The site on this YbhB/YbcL family Raf kinase inhibitor-like protein poses a chemical problem. It is built mostly from loops, where aromatic rings and prolines lie among exposed backbone groups, so a binder must cover greasy surfaces without stranding polar atoms. All structures and outcomes here are computed predictions, untested by experiment.

Target sequence: MKRLLAMFAFLPALAWADFTLTSPDAPAESTLSDKQVYIGYGCNGGNTSPALKWQGAPAGTQSYAVVVHDPDAPVEGGWYHWIVYDIPASVTTLATGAGVSTGAKVPKGAVQGLTSFGGKGYGGACPPIGHGRHRYNFVLYALKVKQLKLDEYATPAEQEKAIQAASLDQAKFTAYYQR

Starting binder, a 70-residue helical miniprotein: SDEARRYARAARLQEFAYRLAKDGNKDGADELFESVDRFFNTDDPDPEKHDKYFEKIEAMAERAEEKQRR

Computed backbone of the complex, before any changes:
């Protein structure tokens, strides 16, 4: 009479899916394609943000933020390639090329913050020649607020600090590039 | 390497621009951001021209900072 114990195995719905982030354009642990490489600093890539898809955000998520950061750049604090916040809680994807500098392709309500390039929008990979392989960390934060109140000129580090302070959870992957 | 040094110079100039903006000189900050961006969108491979252009941007940042202190 142990058939009732087998019915406990029918509770996979009690095992919540992990908060995950993926990209069809930039698979985890892959080398970034030329489409994701910068135009400038001696690079001549496509400067196109990869598509991002996520699922499994925790209960209480009111918005999302994306931060793309190279910790291996030869400057203190690394190099921030893309910052987007106030992404509505109903959004679970960003399309390929969402990171255009005009902001025309991010979800309504979302804000692109200043990056280490001194402008808004996705700036692609362009590590110094001979510096070795750089990590490009794509981090998605699930936030407990609908909107962040950030100064227009908040530095990338200040923006990420505010994002992290409002974060309930994060999902991430790393891709690589070198020249 | 020269490329790593140029990365570090760009980061320093952008920190100046952030400081100018926070101190109320938004026009100086925007001009500095645009100058750094124009430099990094050139395809000129000549290291000496790169260094001369950075020197011009750094001089502009120093003049803007001096005006801010006044």
């Amino acid at each position: 009479m142990k058939r009732l114990l087998a019915m406990f195995a029918f509770l996979p719905a009690l095992a919540w899916a992990d908060f995950t982030l993926t990209s069809p354009d930039a698979p985890a642990e892959s080398t970034l394609s030329d489409k994701q490489v910068y135009i400038g600093y001696g690079c001549n890539g496509g400067n196109t943000s990869p598509a991002l898809k996520w699922q499994g955000a925790p209960a209480g998520t009111q918005s999302y933020a994306v931060v793309v950061h190279d910790p291996d750049a030869p400057v203190e604090g690394g190099w921030y390639h893309w910052i987007v916040y106030d992404i509505p809680a109903s959004v679970t994807t960003l399309a390929t090329g969402a990171g255009v500098s005009t902001g025309a392709k991010v979800p309504k309500g979302a804000v692109q913050g200043l990056t280490s390039f001194g402008g808004k929008g996705y700036g692609g990979a362009c590590p110094p020649i001979g510096h070795g392989r750089h990590r490009y960390n794509f981090v998605l934060y699930a936030l407990k607020v609908k909107q962040l109140k950030l100064d227009e000129y908040a530095t990338p580090a200040e923006q990420e600090k505010a994002i992290q302070a409002a974060s309930l959870d994060q999902a991430k992957f790393t891709a690589y590039y070198q020249r | 390497s020269d490329e790593a040094r140029r990365y570090a110079r760009a980061a320093r100039l952008q920190e100046f621009a952030y400081r100018l903006a926070k101190d109320g000189n938004k026009d100086g900050a925007d001009e500095l951001f645009e100058s750094v961006d124009r430099f990094f969108n050139t395809d000129d491979p000549d290291p000496e021209k790169h260094d001369k252009y950075f020197e011009k941007i750094e001089a502009m940042a120093e003049r803007a900072e001096e005006k801010q202190r006044r």

Each step edits the template, meaning the best design so far. Edited residues are always the binder's, and the residues they touch are the target's.

## Step 1: positions 7, 18 and 40

Q: Tyr7 lies against Tyr41, Pro74, Trp79 and Pro128 and hydrogen-bonds to the Cys126 backbone. Tyr18 covers Leu114 and Tyr153 through Pro156, and Phe40 meets Tyr41. With phenylalanine in place of Tyr7, histidine in place of Tyr18 and proline in place of Phe40, is tighter binding predicted?

A: Yes, and this becomes the template. Phe7 keeps Tyr41, Trp79 and Pro128, His18 hydrogen-bonds to the Tyr153 backbone, and Pro40 pairs its backbone with Gly40 and Tyr41. The new hydrogen bonds may help, but the three edits cannot be judged separately.

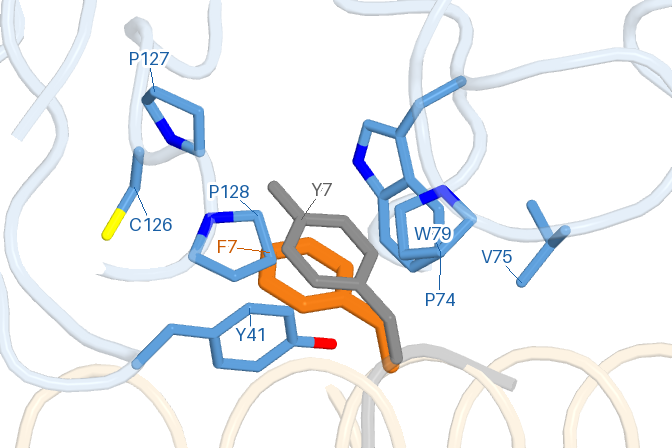
Phenylalanine in place of Tyr7 near Tyr41, Trp79 and Pro128, with the old side chain gray, the new one orange and target residues blue. Only one of the repeated predictions is pictured each time, with dashes for its possible hydrogen bonds; the discussion ignores those that don't recur across predictions.

## Step 2: positions 8, 11 and 37

Q: Ala8 grazes Val75, Ala11 rests on it, and Asp37 skims Tyr38, Phe117 and Gly119. Do glycine in place of Ala8, valine in place of Ala11 and glutamate in place of Asp37 strengthen or weaken predicted binding?

A: They weaken it, and no reliable pose emerges. Glycine and valine both suit helices less well than alanine, which may contribute.

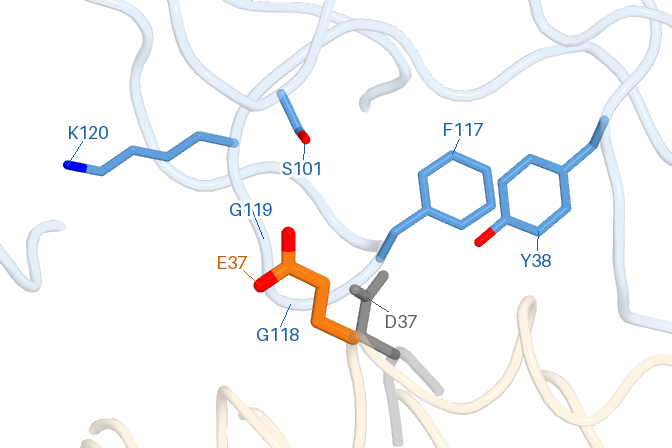
Glutamate in place of Asp37, near Tyr38, Phe117 and Gly119.

## Step 3: positions 21 and 26

Q: Ala21 and Lys26 both lean on Tyr153. With phenylalanine in place of Ala21 and glutamate in place of Lys26, would the modelled binder lose grip?

A: Yes, its grip loosens sharply, and its placement becomes uncertain. The ring may crowd Tyr153, or the glutamate may be repelled by the target's nearby Asp151 and Glu152.

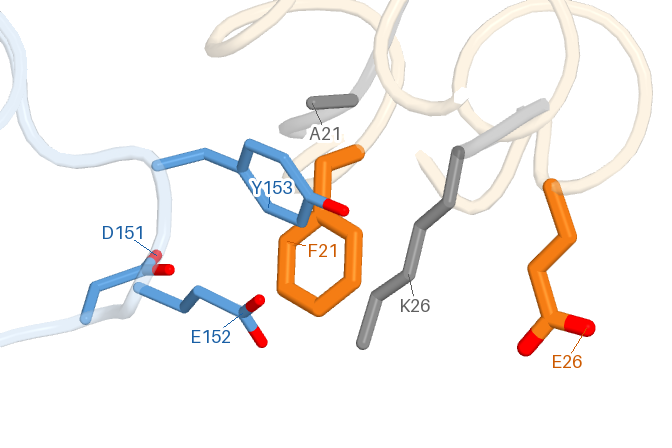
Phenylalanine in place of Ala21 and glutamate in place of Lys26, near Asp151, Glu152 and Tyr153.

## Step 4: position 37

Q: Asp37 only brushes Tyr38, Phe117 and Gly119. With glutamine in place of Asp37, is the binder expected to bind more tightly?

A: Yes, and the edit is kept. Gln37 lies across Gly118 and Gly119 and hydrogen-bonds to the Gly118 backbone, although Pro40 loses contacts, including those with Tyr38 and Gly40. A longer, neutral amide probably suits the backbone that these glycines leave exposed.

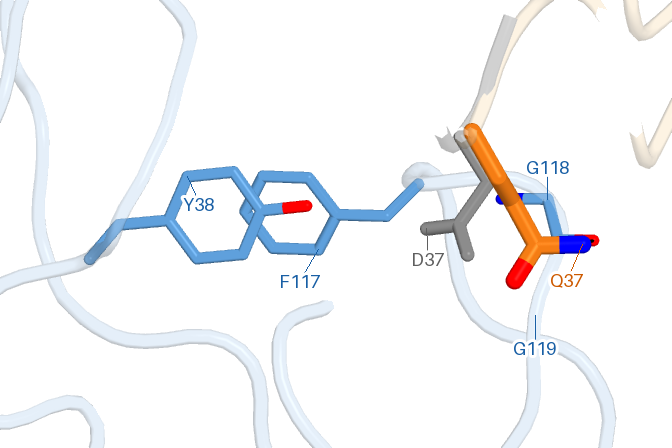
Glutamine in place of Asp37, near Phe117, Gly118 and Gly119.

## Step 5: positions 22 and 26

Q: Lys22 forms a salt bridge with Glu158, and Lys26 rests on Tyr153. Are methionine in place of Lys22 and arginine in place of Lys26 predicted to strengthen or weaken binding?

A: To weaken it greatly, leaving no trustworthy pose. Methionine cannot form the salt bridge, a plausible cause, though arginine may also fit poorly.

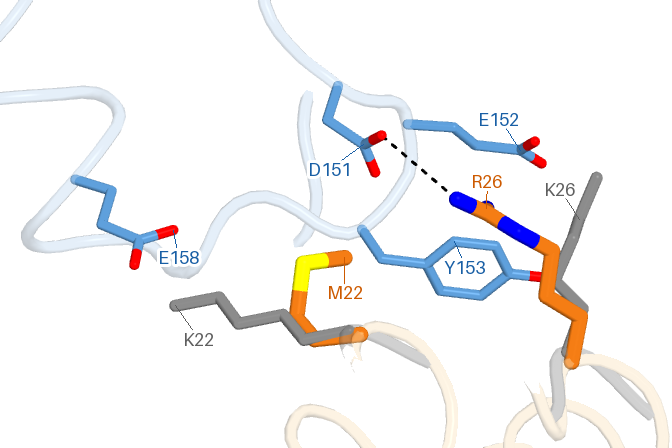
Methionine in place of Lys22 and arginine in place of Lys26, near Tyr153 and Glu158.

## Step 6: positions 4 and 8

Q: Ala4 sits on Pro74, and Ala8 hardly reaches Val75. Would valine in place of Ala4 and glutamine in place of Ala8 loosen the predicted grip?

A: No, it tightens, and both edits join the template. Val4 spans Pro74 and Pro128, while Gln8 rests on Val75 and hydrogen-bonds to the Pro74 backbone. Both seem to fill space that alanine leaves empty.

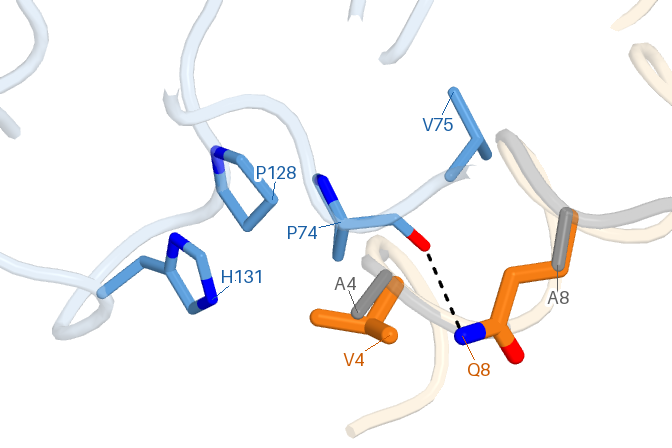
Valine in place of Ala4 and glutamine in place of Ala8, near Pro74, Val75 and Pro128.

## Step 7: position 3

Q: Glu3 touches Pro128 and Ile129, hydrogen-bonds to the Ile129 backbone and forms a salt bridge with Arg179. With glutamine in place of Glu3, is computed binding tighter?

A: No, it is essentially unchanged, so Glu3 stays. Gln3 keeps everything but the salt bridge, and the binder's Asn41 and Thr42 gain hydrogen bonds to target backbone. Either the charge matters little or those gains offset its loss.

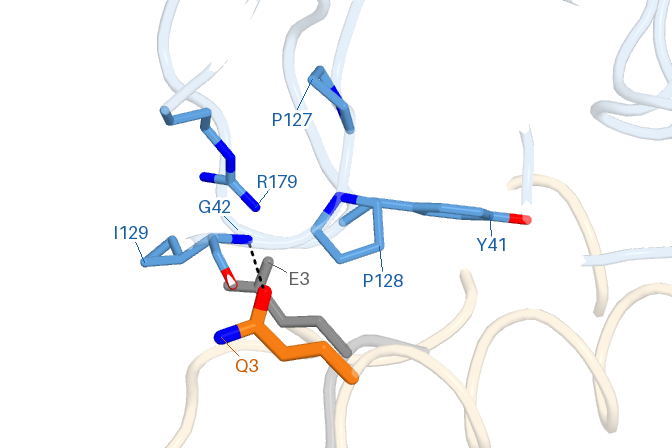
Glutamine in place of Glu3, near Pro128, Ile129 and Arg179.

## Step 8: positions 7 and 14

Q: Phe7 now contacts Tyr41, Trp79, Cys126 and Pro128. Gln14 touches Phe117 and hydrogen-bonds to the Ser116 and Gly118 backbones. Do histidine in place of Phe7 and asparagine in place of Gln14 strengthen or weaken predicted binding?

A: They strengthen it, and both carry forward. His7 keeps the ring contacts and hydrogen-bonds to the Cys126 backbone, Asn14 retains only the Ser116 bond, and His18 gains Leu114. The shorter amide may let the helix settle better, but neither edit is tested alone.

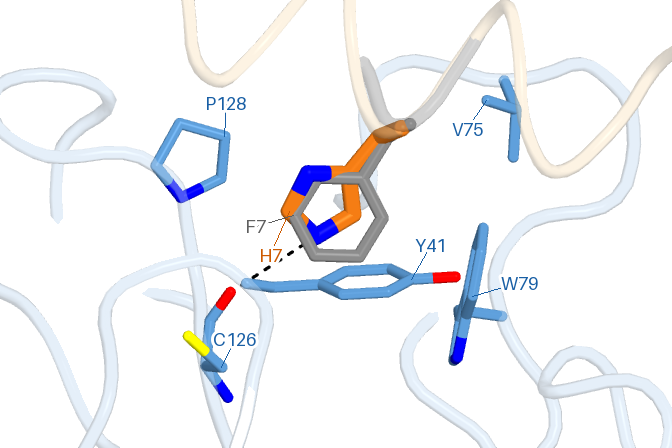
Histidine in place of Phe7, near Tyr41, Trp79, Cys126 and Pro128.

## Step 9: positions 37 and 41

Q: Gln37 hydrogen-bonds to Gly118, and the binder's Asn41 skims Ile39 and Gly40. With histidine in place of Gln37 and glutamine in place of Asn41, would the modelled grip slip?

A: No, it stays about the same, and the template stands. His37 covers Phe117 through Gly119, perhaps making up for the lost hydrogen bond. Gln41 remains peripheral.

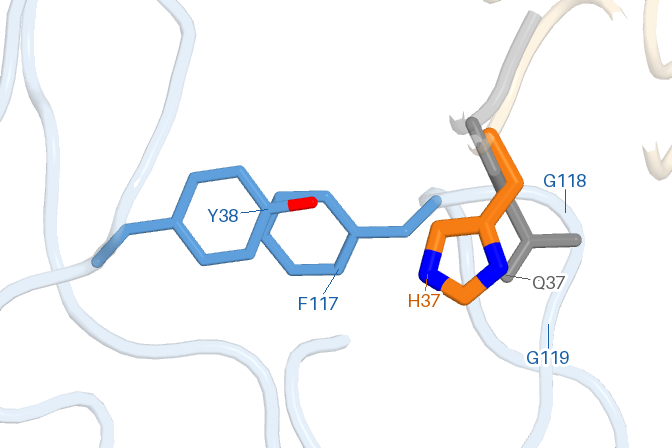
Histidine in place of Gln37, near Phe117, Gly118 and Gly119.

## Step 10: positions 14 and 18

Q: Asn14 hydrogen-bonds to the Ser116 backbone, and His18 to that of Tyr153 while touching Leu114 and Thr155. With glycine in place of Asn14 and tyrosine in place of His18, is tighter binding predicted?

A: No, predicted binding is weaker. Gly14 has no lasting contact, and Tyr18 covers more surface but lacks the hydrogen bond. The extra packing apparently cannot repay two lost bonds and a more flexible helix.

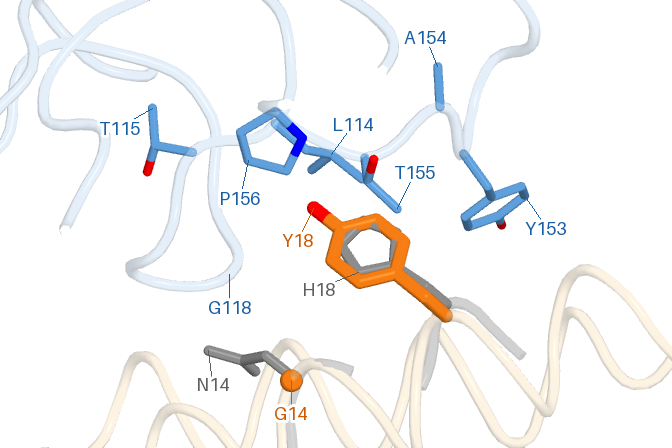
Glycine in place of Asn14 and tyrosine in place of His18, near Leu114, Tyr153 and Thr155.

## Step 11: positions 11 and 41

Q: Ala11 rests on Val75, and Asn41 grazes Ile39 and Gly40. Are glutamate in place of Ala11 and leucine in place of Asn41 expected to strengthen or weaken binding?

A: To weaken it. Glu11 still meets Val75 and Leu41 remains marginal, but Gln8 loses Val75 and His18 loses Leu114. A larger, charged group against greasy Val75 may unsettle the helix.

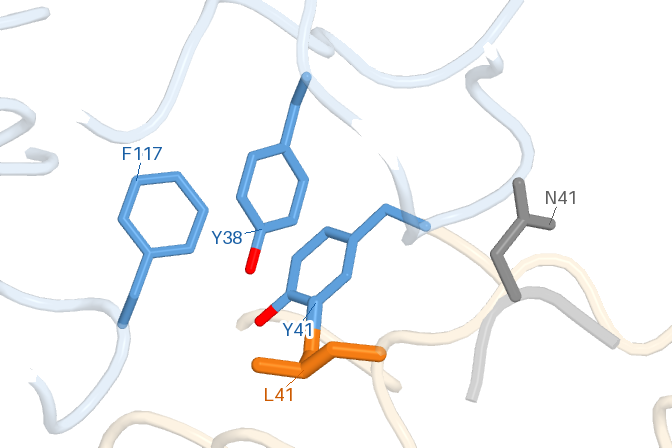
Leucine in place of Asn41 near Tyr38, Tyr41 and Phe117, with the old binder laid onto the new pose.

## Step 12: positions 4 and 41

Q: Val4 spans Pro74 and Pro128, while Asn41 sits at the fringe by Ile39 and Gly40. Would tyrosine in place of Val4 and tyrosine in place of Asn41 loosen the computed grip?

A: Yes, it loosens. Tyr4 keeps both prolines and adds a hydrogen bond to His131, but the binder's new Tyr41 finds no steady partner and His18 loses Leu114. These contacts do not clearly explain the result.

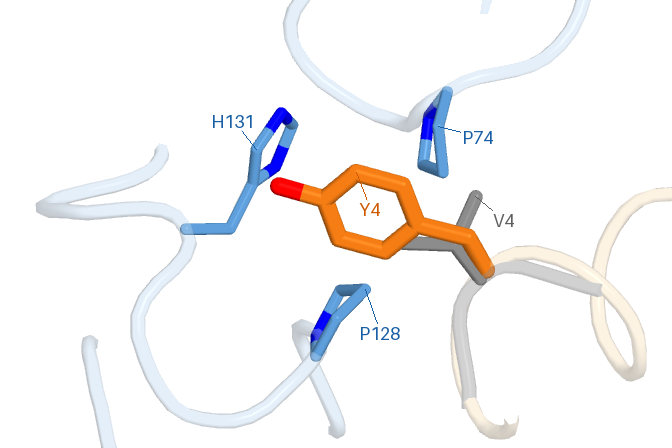
Tyrosine in place of Val4, near Pro74, Pro128 and His131.

## Step 13: positions 3, 29 and 36

Q: Glu3 engages Pro128, Ile129 and Arg179, Ala29 brushes Tyr153, and Val36 brushes Tyr41. With methionine in place of Glu3, threonine in place of Ala29 and leucine in place of Val36, is modelled binding tighter?

A: No, it is far weaker, with no dependable pose. Methionine gives up the polar contacts at position 3, and the other edits may disturb the binder's own packing.

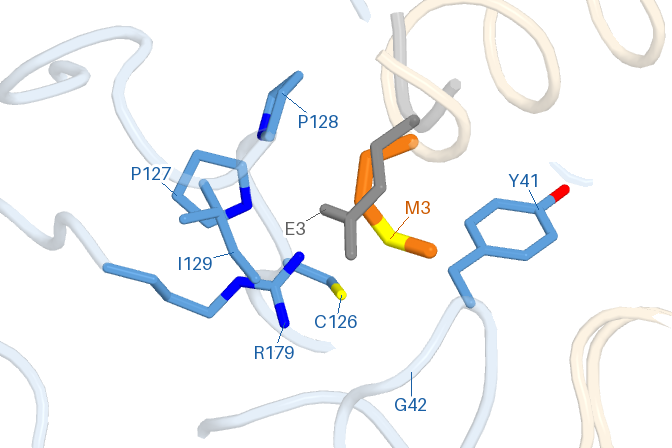
Methionine in place of Glu3, near Pro128, Ile129 and Arg179.

## Step 14: positions 6 and 7

Q: Arg6 scarcely reaches Tyr41. His7 sits among Tyr41, Trp79 and Pro128, hydrogen-bonded to Cys126. Do glutamine in place of Arg6 and phenylalanine in place of His7 strengthen or weaken predicted binding?

A: They strengthen it, giving a new template. Gln6 settles on Tyr41, and Phe7 trades the hydrogen bond for packing against Cys126. That bond therefore looks dispensable, and the gain in step 8 may owe more to Asn14.

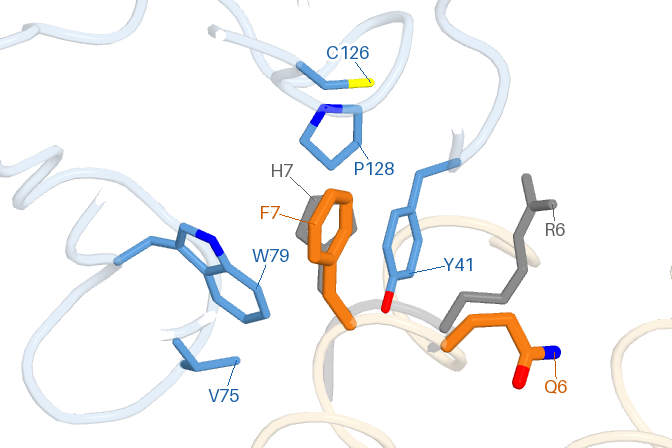
Glutamine in place of Arg6 and phenylalanine in place of His7, near Tyr41, Trp79 and Cys126.

## Step 15: positions 3, 23 and 50

Q: Glu3 holds Pro128, the Ile129 backbone and Arg179, while Asp23 and His50 make no steady target contact. With glutamine in place of Glu3, valine in place of Asp23 and threonine in place of His50, would the predicted grip loosen?

A: Yes, so the template stands. Gln3 keeps only Pro128, and His18 loses Leu114. Since glutamine alone is tolerated in step 7, the distant edits or the changed template may be responsible.

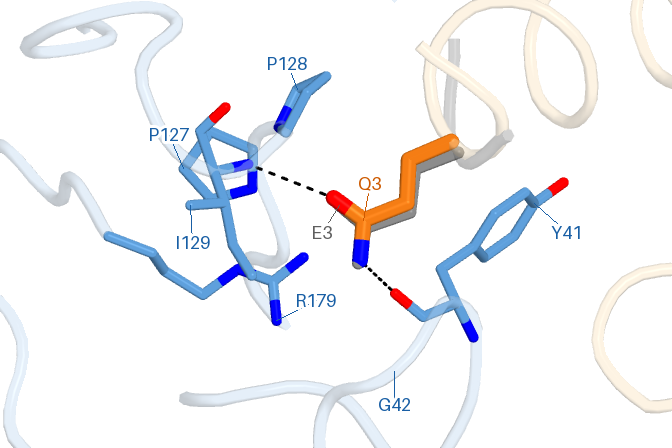
Glutamine in place of Glu3, near Pro128, Ile129 and Arg179.

## What the target wants

The best design comes from step 14 and is predicted, in a confident pose, to bind far better than the start. It carries Val4, Gln6, Phe7, Gln8, Asn14, His18, Gln37 and Pro40.

Final binder: SDEVRQFQRAARLNEFAHRLAKDGNKDGADELFESVQRFPNTDDPDPEKHDKYFEKIEAMAERAEEKQRR

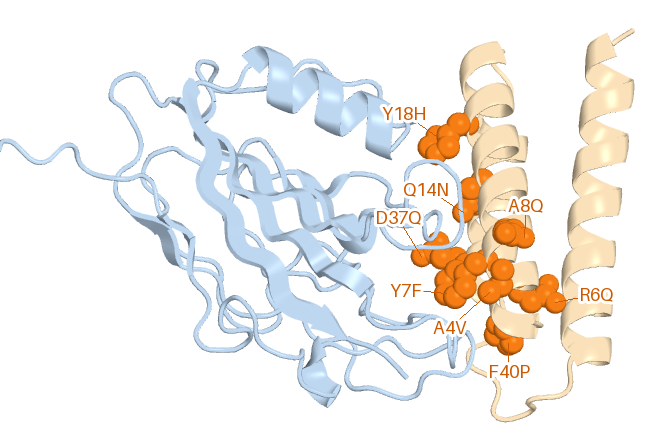
The final complex, with the target pale blue, the binder pale orange and side chains that differ from the start as orange spheres.

The predictions favor a ring at binder position 7 among the target's Tyr41, Trp79 and Pro128, with a compact hydrophobe at 4 and a neutral amide at 6. They favor neutral polar side chains at 8, 14, 18 and 37, reaching the backbone of the target's Pro74, Ser116, Tyr153 and Gly118 respectively. Only the gain from Gln37 is isolated.

The binder's Ala21, Lys26, Asp30 and Phe33 surround the target's Tyr153, though the last two are never varied. Lys22 pairs with the target's Glu158, and position 3 suits a polar group that reaches the Ile129 backbone.

Judging from combined edits, the predictions disfavor helical glycine, enlarging Ala11 or Ala21, replacing the lysines at 22 and 26, and greasy or bulky residues at binder position 41.